Mutating a minibinder against YtxC

The target was the sporulation protein YtxC from Clostridium.

Target sequence: MNIQGFITFRMKELREDIEEIIDKVVEEYMVEKEYREFVKLLKYFVDIQESKIEKINIYIHKGGGYELKDGYGNDIFNEFMKELAECKVDTEAKMEDIIISGLITNAPKQVIIHHKENCLNTEFIDTIVNVFGDRVFYCAGCANCESTKLKNIKLNN

Starting binder sequence: NEEEEEGASSSRRRFFRRFRSRVIIMFIIKSAEKLIEEARGRGDDELVRALERIKRELEEILAQ

The predicted pose of the binder on its target:
């Protein structure tokens, strides 16, 4: 066995491994940067619109899943689904994508998040906050959240 | 060829790429086109220019 050949071969493998790690880190940085720039564009789009709806309530269920209601208690998720289907795009859209798209196009004056603690996908809430800013509120308790309100009072005491 | 499974960082990256999906961007572009038509109808030229810029930037993202 040639010791110099072995060392040279091992050094080449180490360099290639380091280059792969660097490439991966750079790709992740670029993807995150593109996301942030996209969110800023969407925030601007929301900010220049007249609001089509006063309030949207987002209820986050344990185990995942979402429920959307306007200020009158009407379910509006199916309306967002219909608007997406009319675009004639044959794709499986996630609920988060449908919700975010519907929020952006309706530009609600208020977005109320109920049961934030149930959210499995923290990037979903972060995206809404980054796009909607001071329009976002968290429910402290309401008729639909009554059991959670009682639980939170106990824990905070 | 990238047939190998990716870790948790890859799952977060897939969410970010999917959020910028062709479907979502096209839906927002349609919304912008409707708003441009309405803004032109009332002579709001400043809003038209802002919306046209936003639409162009979204179209550039689709082309990538």
């Amino acid at each position: 066995m040639n010791i110099q050949g072995f060392i040279t071969f091992r050094m080449k493998e180490l360099r290639e491994d380091i280059e792969e790690i660097i490439d991966k880190v750079v790709e992740e940085y670029m993807v995150e940067k593109e996301y942030r720039e996209f969110v800023k564009l969407l925030k601007y789009f929301v900010d220049i619109q007249e609001s089509k709806i006063e309030k949207i309530n987002i209820y986050i269920h344990k185990g995942g899943g979402y429920e959307l209601k306007d200020g009158y208690g009407n379910d509006i998720f199916n309306e967002f689904m219909k608007e997406l289907a009319e675009c004639k795009v044959d794709t499986e859209a996630k609920m988060e994508d449908i919700i975010i798209s519907g929020l952006i196009t309706n530009a609600p004056k208020q977005v109320i998040i109920h049961h934030k603690e149930n959210c499995l996908n923290t990037e979903f809430i972060d995206t809404i906050v980054n796009v909607f800013g001071d329009r976002v509120f968290y429910c402290a308790g309401c008729a639909n959240c009554e059991s959670t309100k009682l639980k939170n009072i106990k824990l905070n005491n | 060829n990238e047939e190998e499974e990716e870790g948790a960082s890859s799952s977060r990256r897939r969410f970010f790429r999917r959020f910028r999906s062709r479907v979502i961007i096209m839906f927002i572009i349609k919304s912008a086109e409707k708003l441009i038509e309405e803004a032109r109808g009332r002579g709001d030229d400043e809003l038209v220019r802002a919306l046209e810029r936003i639409k162009r930037e979204l179209e550039e993202i689709l082309a990538q």

Each effect reported here, like each structure, rested on a computer prediction of the interface, not on measurement.

1. The first mutant combined R12H, F15W and F19M, and was predicted to be tolerated. Binder R12 had formed a salt bridge with target E123, binder F15 had lain against target E123 and F124, and binder F19 had nestled among target Y35, F38, L42, I100 and T127. Of their replacements in helix 2, only M19 so much as grazed the target, at T91. The contacts did not explain why these losses cost so little. The starting design remained the baseline.

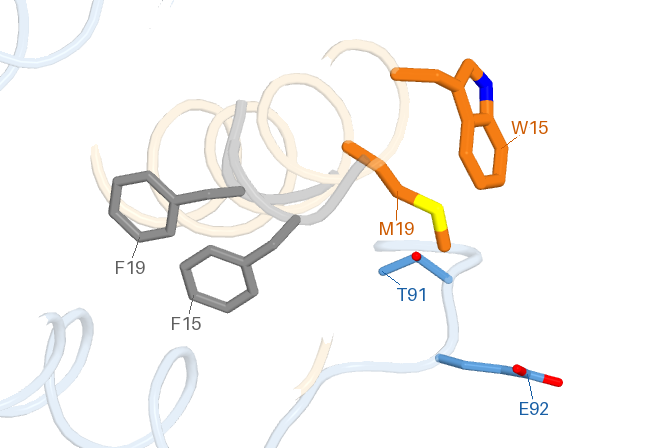
F19M and F15W with target T91 and E92, the old binder laid onto the new pose; old side chains are gray, new ones orange and target residues blue. Dashes in these pictures mark polar contacts in a single prediction; the text goes by what most predictions agree on, which may be fewer bonds.

2. With I28F in helix 3 and L51F and E57R in helix 4, predicted affinity increased. Binder I28 had touched target F45 and I104, whereas F28 reached target L42, S101, I104 and T105. Binder F51 kept the leucine's contacts with target F45 and I48 and added Q49. Position 57 stayed against target L41, and binder R53 gained a hydrogen bond to target Y44. The larger rings probably filled this mostly nonpolar surface better, though no mutation was tested alone. All three entered the baseline.

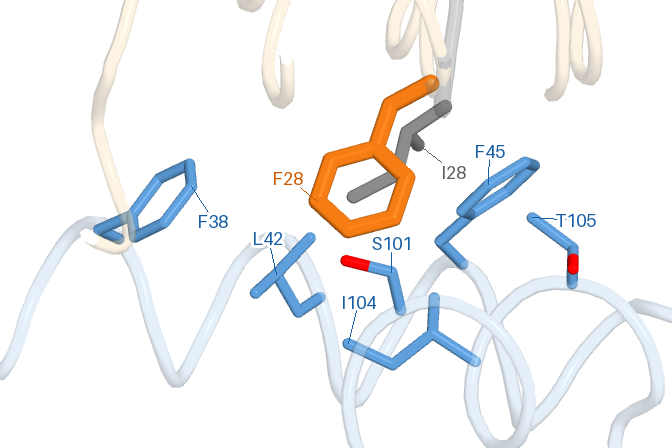
I28F among target F38, L42, F45, S101, I104 and T105.

3. The mutant carrying E6Q, V23I and S31A was predicted to bind far worse. In the baseline, binder V23 had rested on target V89 and binder S31 on target T105, while E6 in the binder's first helix had no lasting partner. The mutant could not be placed reliably on the target, leaving the cost of such conservative changes unexplained.

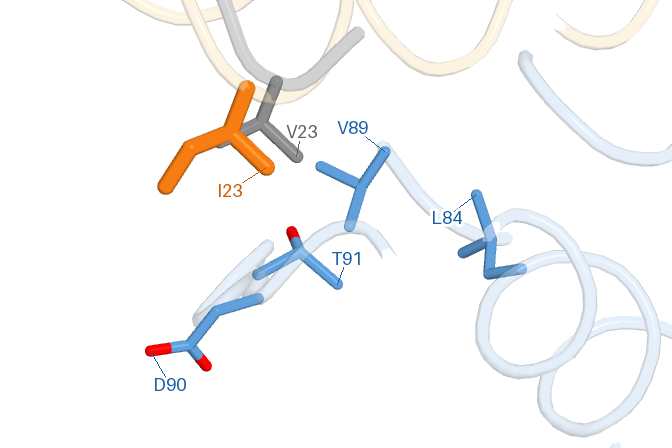
V23I with target L84, V89, D90 and T91.

4. Together, F28L, R53V and I61V were predicted to be damaging. Leucine at binder position 28 retained target I104 but no longer reached L42, S101 or T105. Binder V53 could not form the arginine's hydrogen bond to target Y44, while binder V61 still met target F38. Thinner packing and the missing hydrogen bond were both plausible causes.

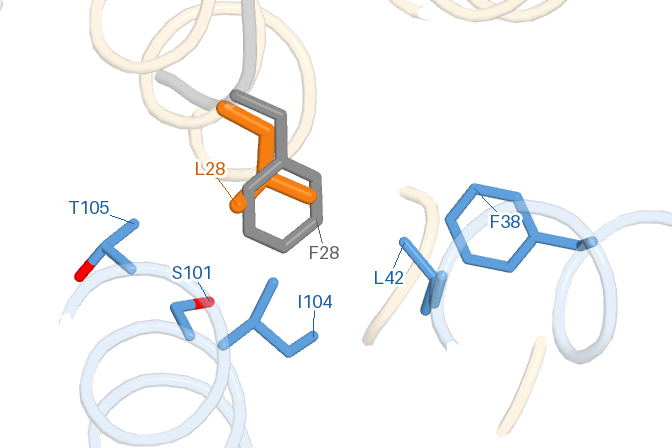
F28L with target F38, L42, S101, I104 and T105.

5. Next came E6D, F51L and L58N, and predicted affinity decreased sharply. Binder F51 had covered target F45, I48 and Q49, and binder L58 had leaned on target L41; position 6 had made no stable contact. No dependable arrangement emerged for the mutant. Since the starting binder had docked with leucine at 51, suspicion fell partly on N58, a polar amide replacing one half of a leucine pair.

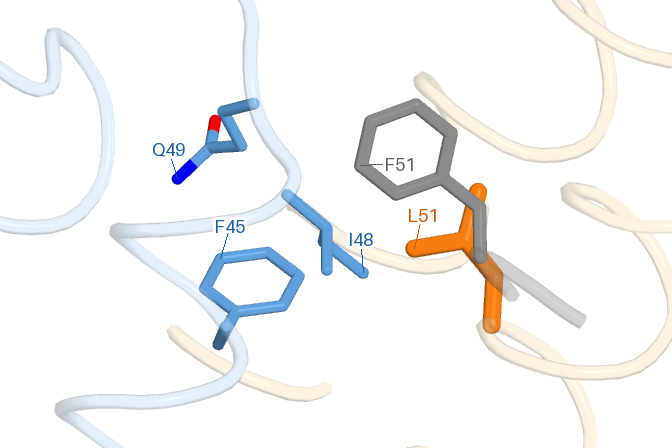
F51L beside target F45, I48 and Q49.

6. The combination of F15L, A50E and L58K was predicted to be severely damaging. Binder F15 had contacted target I100, E123, F124 and T127, binder A50 had brushed target Y44 and I48, and binder L58 had met target L41. The new complex was too uncertain to interpret. Two added charges on the nonpolar face of helix 4 may have hurt, as may the loss of the ring at 15.

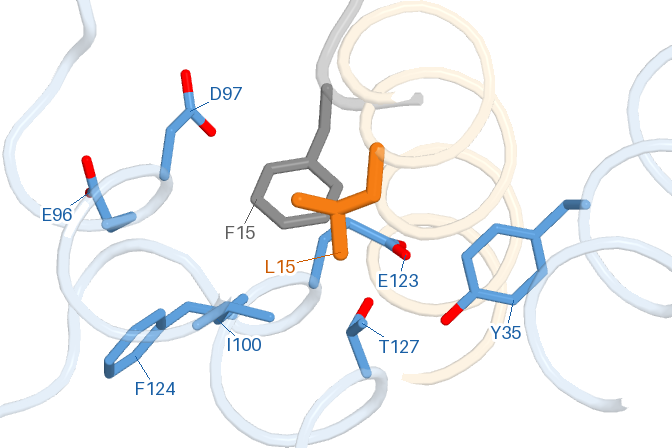
F15L with target residues including I100, E123, F124 and T127, the mutant laid onto the baseline pose.

7. A mutant with F27R, L35I and I61R was predicted to bind worse. In helix 3, binder F27 had lain across target E83, L84, C87, S101 and T105. The arginine kept much of that footprint, adding a salt bridge to target E83 and hydrogen bonds to target S101 and the backbone of F80 and I98. Those bonds perhaps failed to repay the cost of taking a charge out of water. Binder R61 still touched target F38, but binder I35 and A32 lost target F45, offering another explanation.

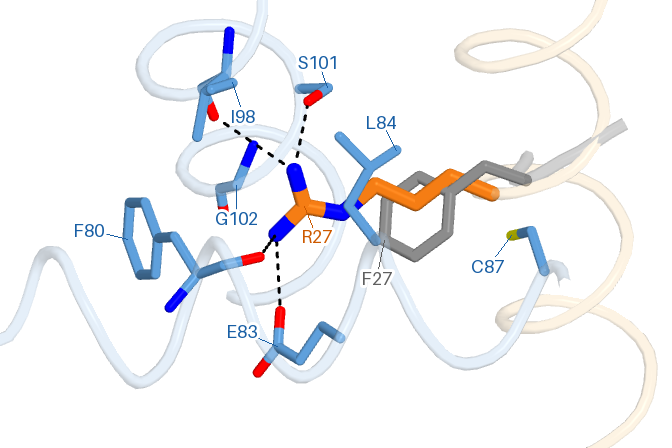
F27R among target F80, E83, L84, C87, I98 and S101.

8. When E6D, F28K and R53E were introduced, predicted affinity decreased greatly. Binder K28 lay along target L42, F45 and I104 and hydrogen-bonded to T105 and the S101 backbone, placing a charge where the ring had been. Binder E53 lost the bond to target Y44, and position 6 remained uninvolved. The binder also shifted, possibly because lysine suited these hydrophobic neighbours poorly.

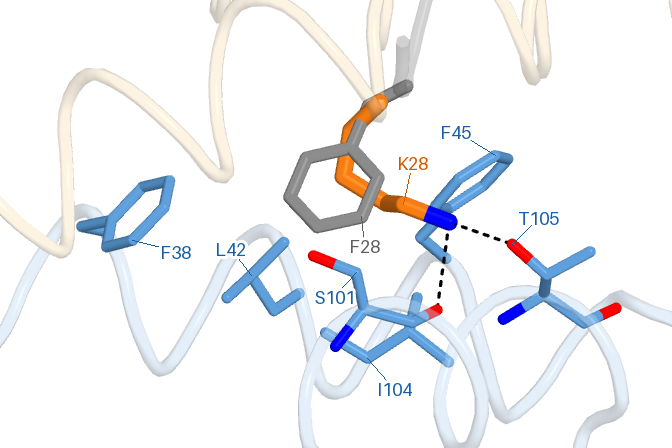
F28K with target L42, F45, S101, I104 and T105.

9. The mutations E2Q, R18K and R20V were jointly predicted to be highly damaging. Binder R18 had touched target K94 and formed a salt bridge with target D97; lysine kept the charge but neither contact. Binder V20 still met target F38, and binder Q2 lost only a glancing contact with target K24. The binder moved on the target, perhaps in part because arginine's broad charged group had helped to anchor helix 2.

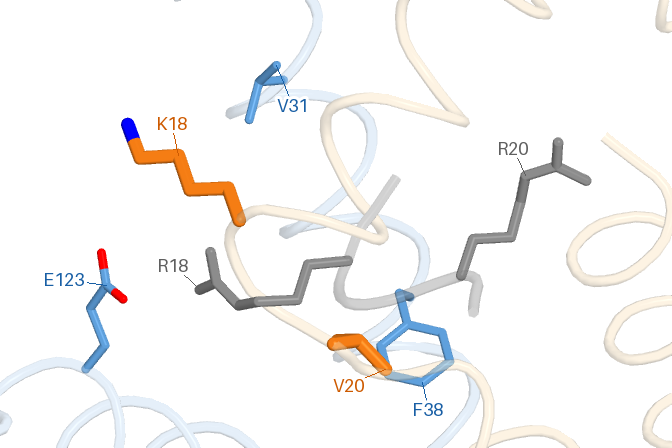
R18K and R20V with target V31, F38 and E123, the old binder laid onto the new pose.

10. Bearing F19Y, I24T and R42F, the next mutant was predicted to bind much worse. Binder Y19 held on to target F38 and I100 but gave up L42, D97 and I104. Position 24 stayed marginal and position 42 had no regular partner, while binder R53 lost its bond to target Y44. The tyrosine hydroxyl may have been awkward to bury. Lost packing alone was a weak explanation, since M19 had shed more in the first mutant.

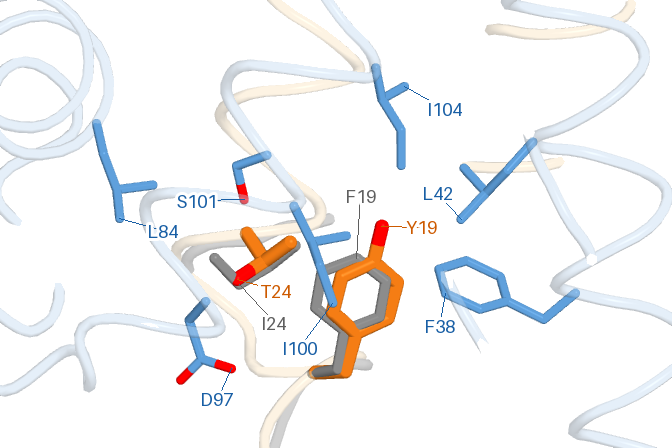
F19Y and I24T with target F38, L42, L84, D97, I100, S101 and I104.

11. The set F16L, R20Q and V23T was predicted to be advantageous. Binder L16 preserved the contacts with target E34, Y35 and F38, binder Q20 stayed on target F38, and binder T23 let go of target V89. Nearby, binder F15 moved from target E123 and F124 to Y35 and F38. The smaller residue at 16 may have made room for this aromatic cluster, although the mutations' contributions could not be separated. This mutant became the baseline.

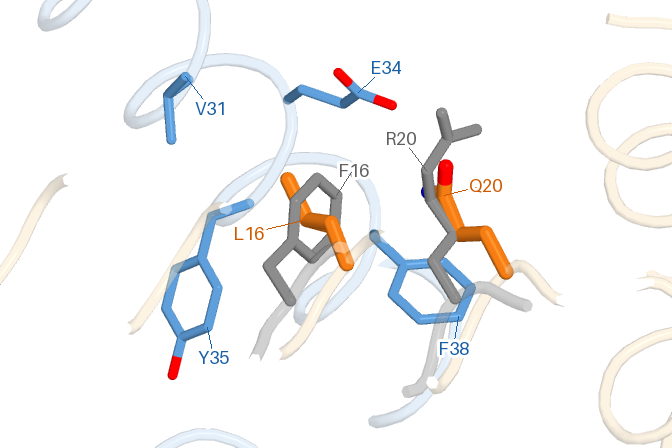
F16L and R20Q beside target V31, E34, Y35 and F38.

12. After R12K, F15D and L58S, predicted affinity decreased steeply. Binder R12 had by now been resting on target Y35 and pairing with E32, and binder F15 had touched target Y35, F38 and T127. Neither replacement held a contact, binder S58 only skimmed target L41, and the binder changed position. Exchanging two hydrophobic side chains for small polar ones probably weakened the hold of both helices.

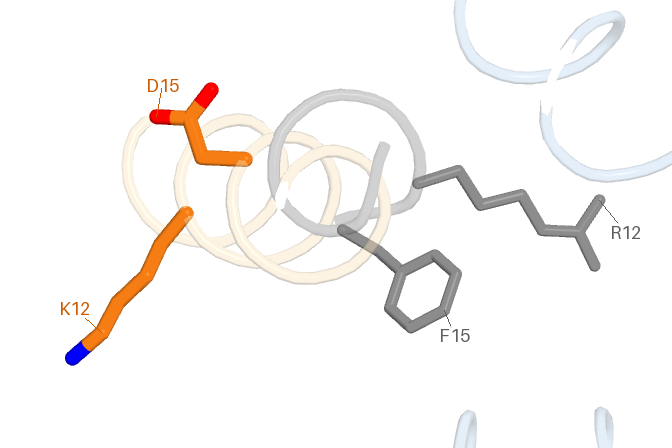
R12K and F15D, the old binder laid onto the new pose, with no target residue near enough to draw.

13. For A8V, K30E and L47A, predicted affinity was essentially unchanged. Binder position 8 stayed out of the interface, and binder E30 settled against target C87, which the lysine had scarcely reached. Binder A47 lost the leucine's contact with target I48, suggesting that this contact was dispensable or its loss offset. The mutations were not carried forward.

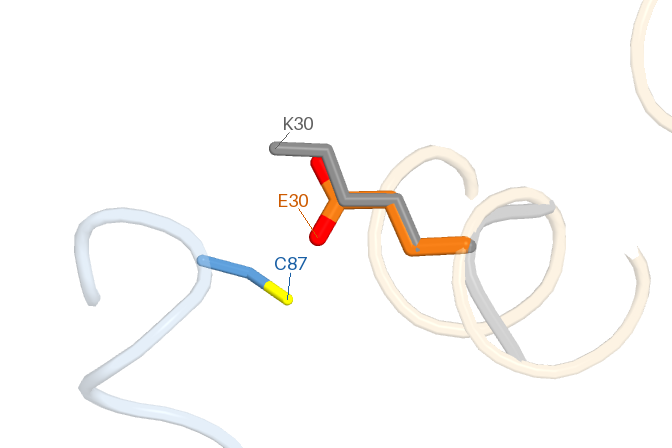
K30E next to target C87.

14. The mutant containing S11D, F15W and L58M was predicted to bind far worse. Binder W15 lost the phenylalanine's contacts with target Y35, F38 and T127, while binder M58 still reached target L41. Binder S11 had sat at the edge of target E123, so aspartate there may have been repelled. F15W had appeared in a tolerated mutant earlier; either its companions mattered here, or position 15 had become more demanding in this baseline.

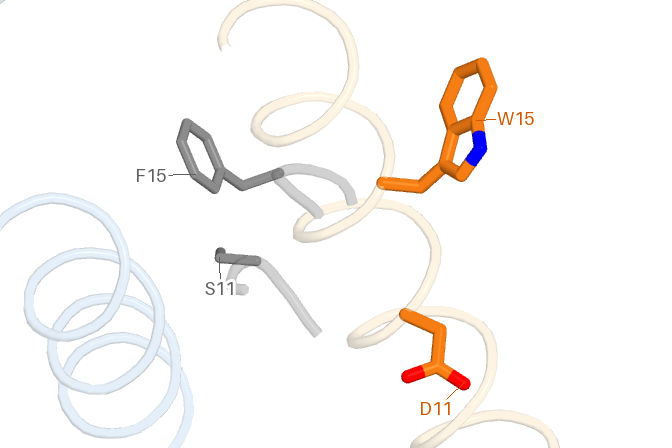
F15W and S11D, the old binder laid onto the new pose, with no target residue near enough to draw.

15. Combining L16A, I54P and L58R was predicted to be strongly damaging. Binder A16 lost target E34, Y35 and F38. Binder I54 had spanned target L41, Y44, F45 and I48, but proline retained only L41. Binder R58 left target L41 for F38 and the backbone of E34, and the whole binder shifted. Besides the lost packing, proline may have distorted helix 4, as it cannot donate a backbone hydrogen bond.

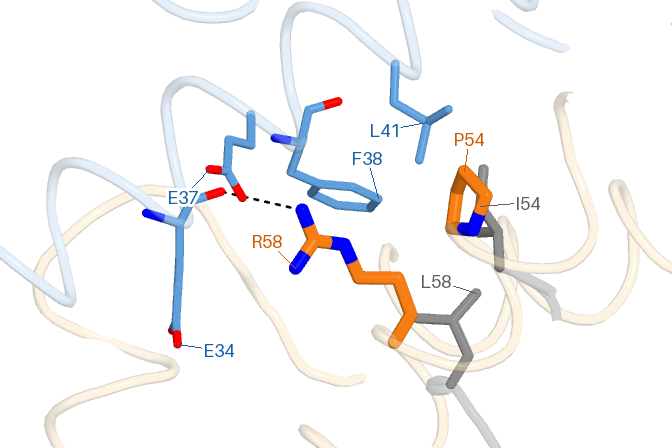
I54P and L58R with target E34, E37, F38 and L41, the old binder laid onto the new pose.

16. With S9I, F19W and F28W, the binder was predicted to bind worse. Binder I9 kept target E28 and added V31, but binder W19 lost target D97, and binder W28 traded target T105 for F38. Binder F27 and S31 also lost target S101 and T105, respectively. The tryptophans may have been too bulky to let helix 3 sit closely. The baseline stood.

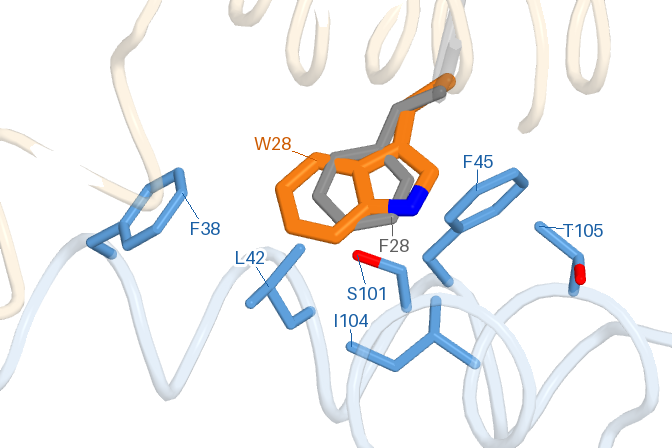
F28W among target F38, L42, F45, S101, I104 and T105.

The best design was mutant 11, which carried F16L, R20Q, V23T, I28F, L51F and E57R. It was predicted to bind far better than the start, through a confidently modelled interface.

Final binder sequence: NEEEEEGASSSRRRFLRRFQSRTIIMFFIKSAEKLIEEARGRGDDELVRAFERIKRRLEEILAQ

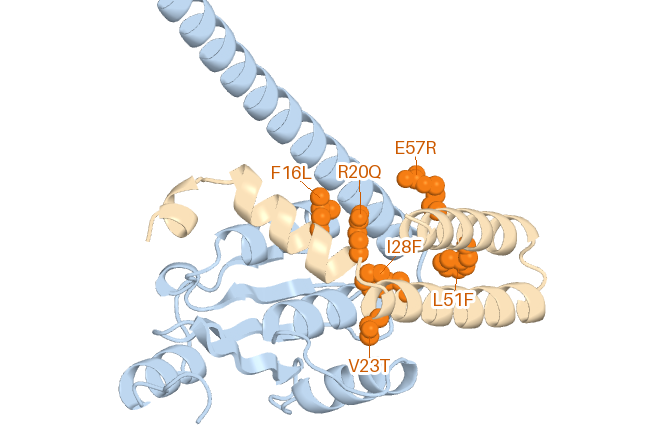
The final complex, with the target pale blue, the binder pale orange and side chains that differ from the start as orange spheres.

Overall, the predictions favored a broad hydrophobic face built from binder helices 2, 3 and 4, although mutations always came in groups and each position's preference remained an inference. Phenylalanine appeared to suit binder position 28, against target L42, S101, I104 and T105, better than smaller, larger or charged residues. It was also favored at binder 51, against target F45 and I48, and at binder 27, against target L84 and C87. Binder I54 and L58 supplied aliphatic packing around target L41, and every mutant that replaced L58 was predicted to bind far worse.

In helix 2, the favored arrangement gathered binder F15, L16 and F19 around target F38, with binder R12, R13 and R18 pairing with target E32, E27 and D97, respectively. Neutral polar residues were acceptable at binder 20 and 23. The predictions argued against charges within the hydrophobic face, even when they brought new hydrogen bonds, against proline in helix 4, and against enlarging the rings at binder 19 and 28.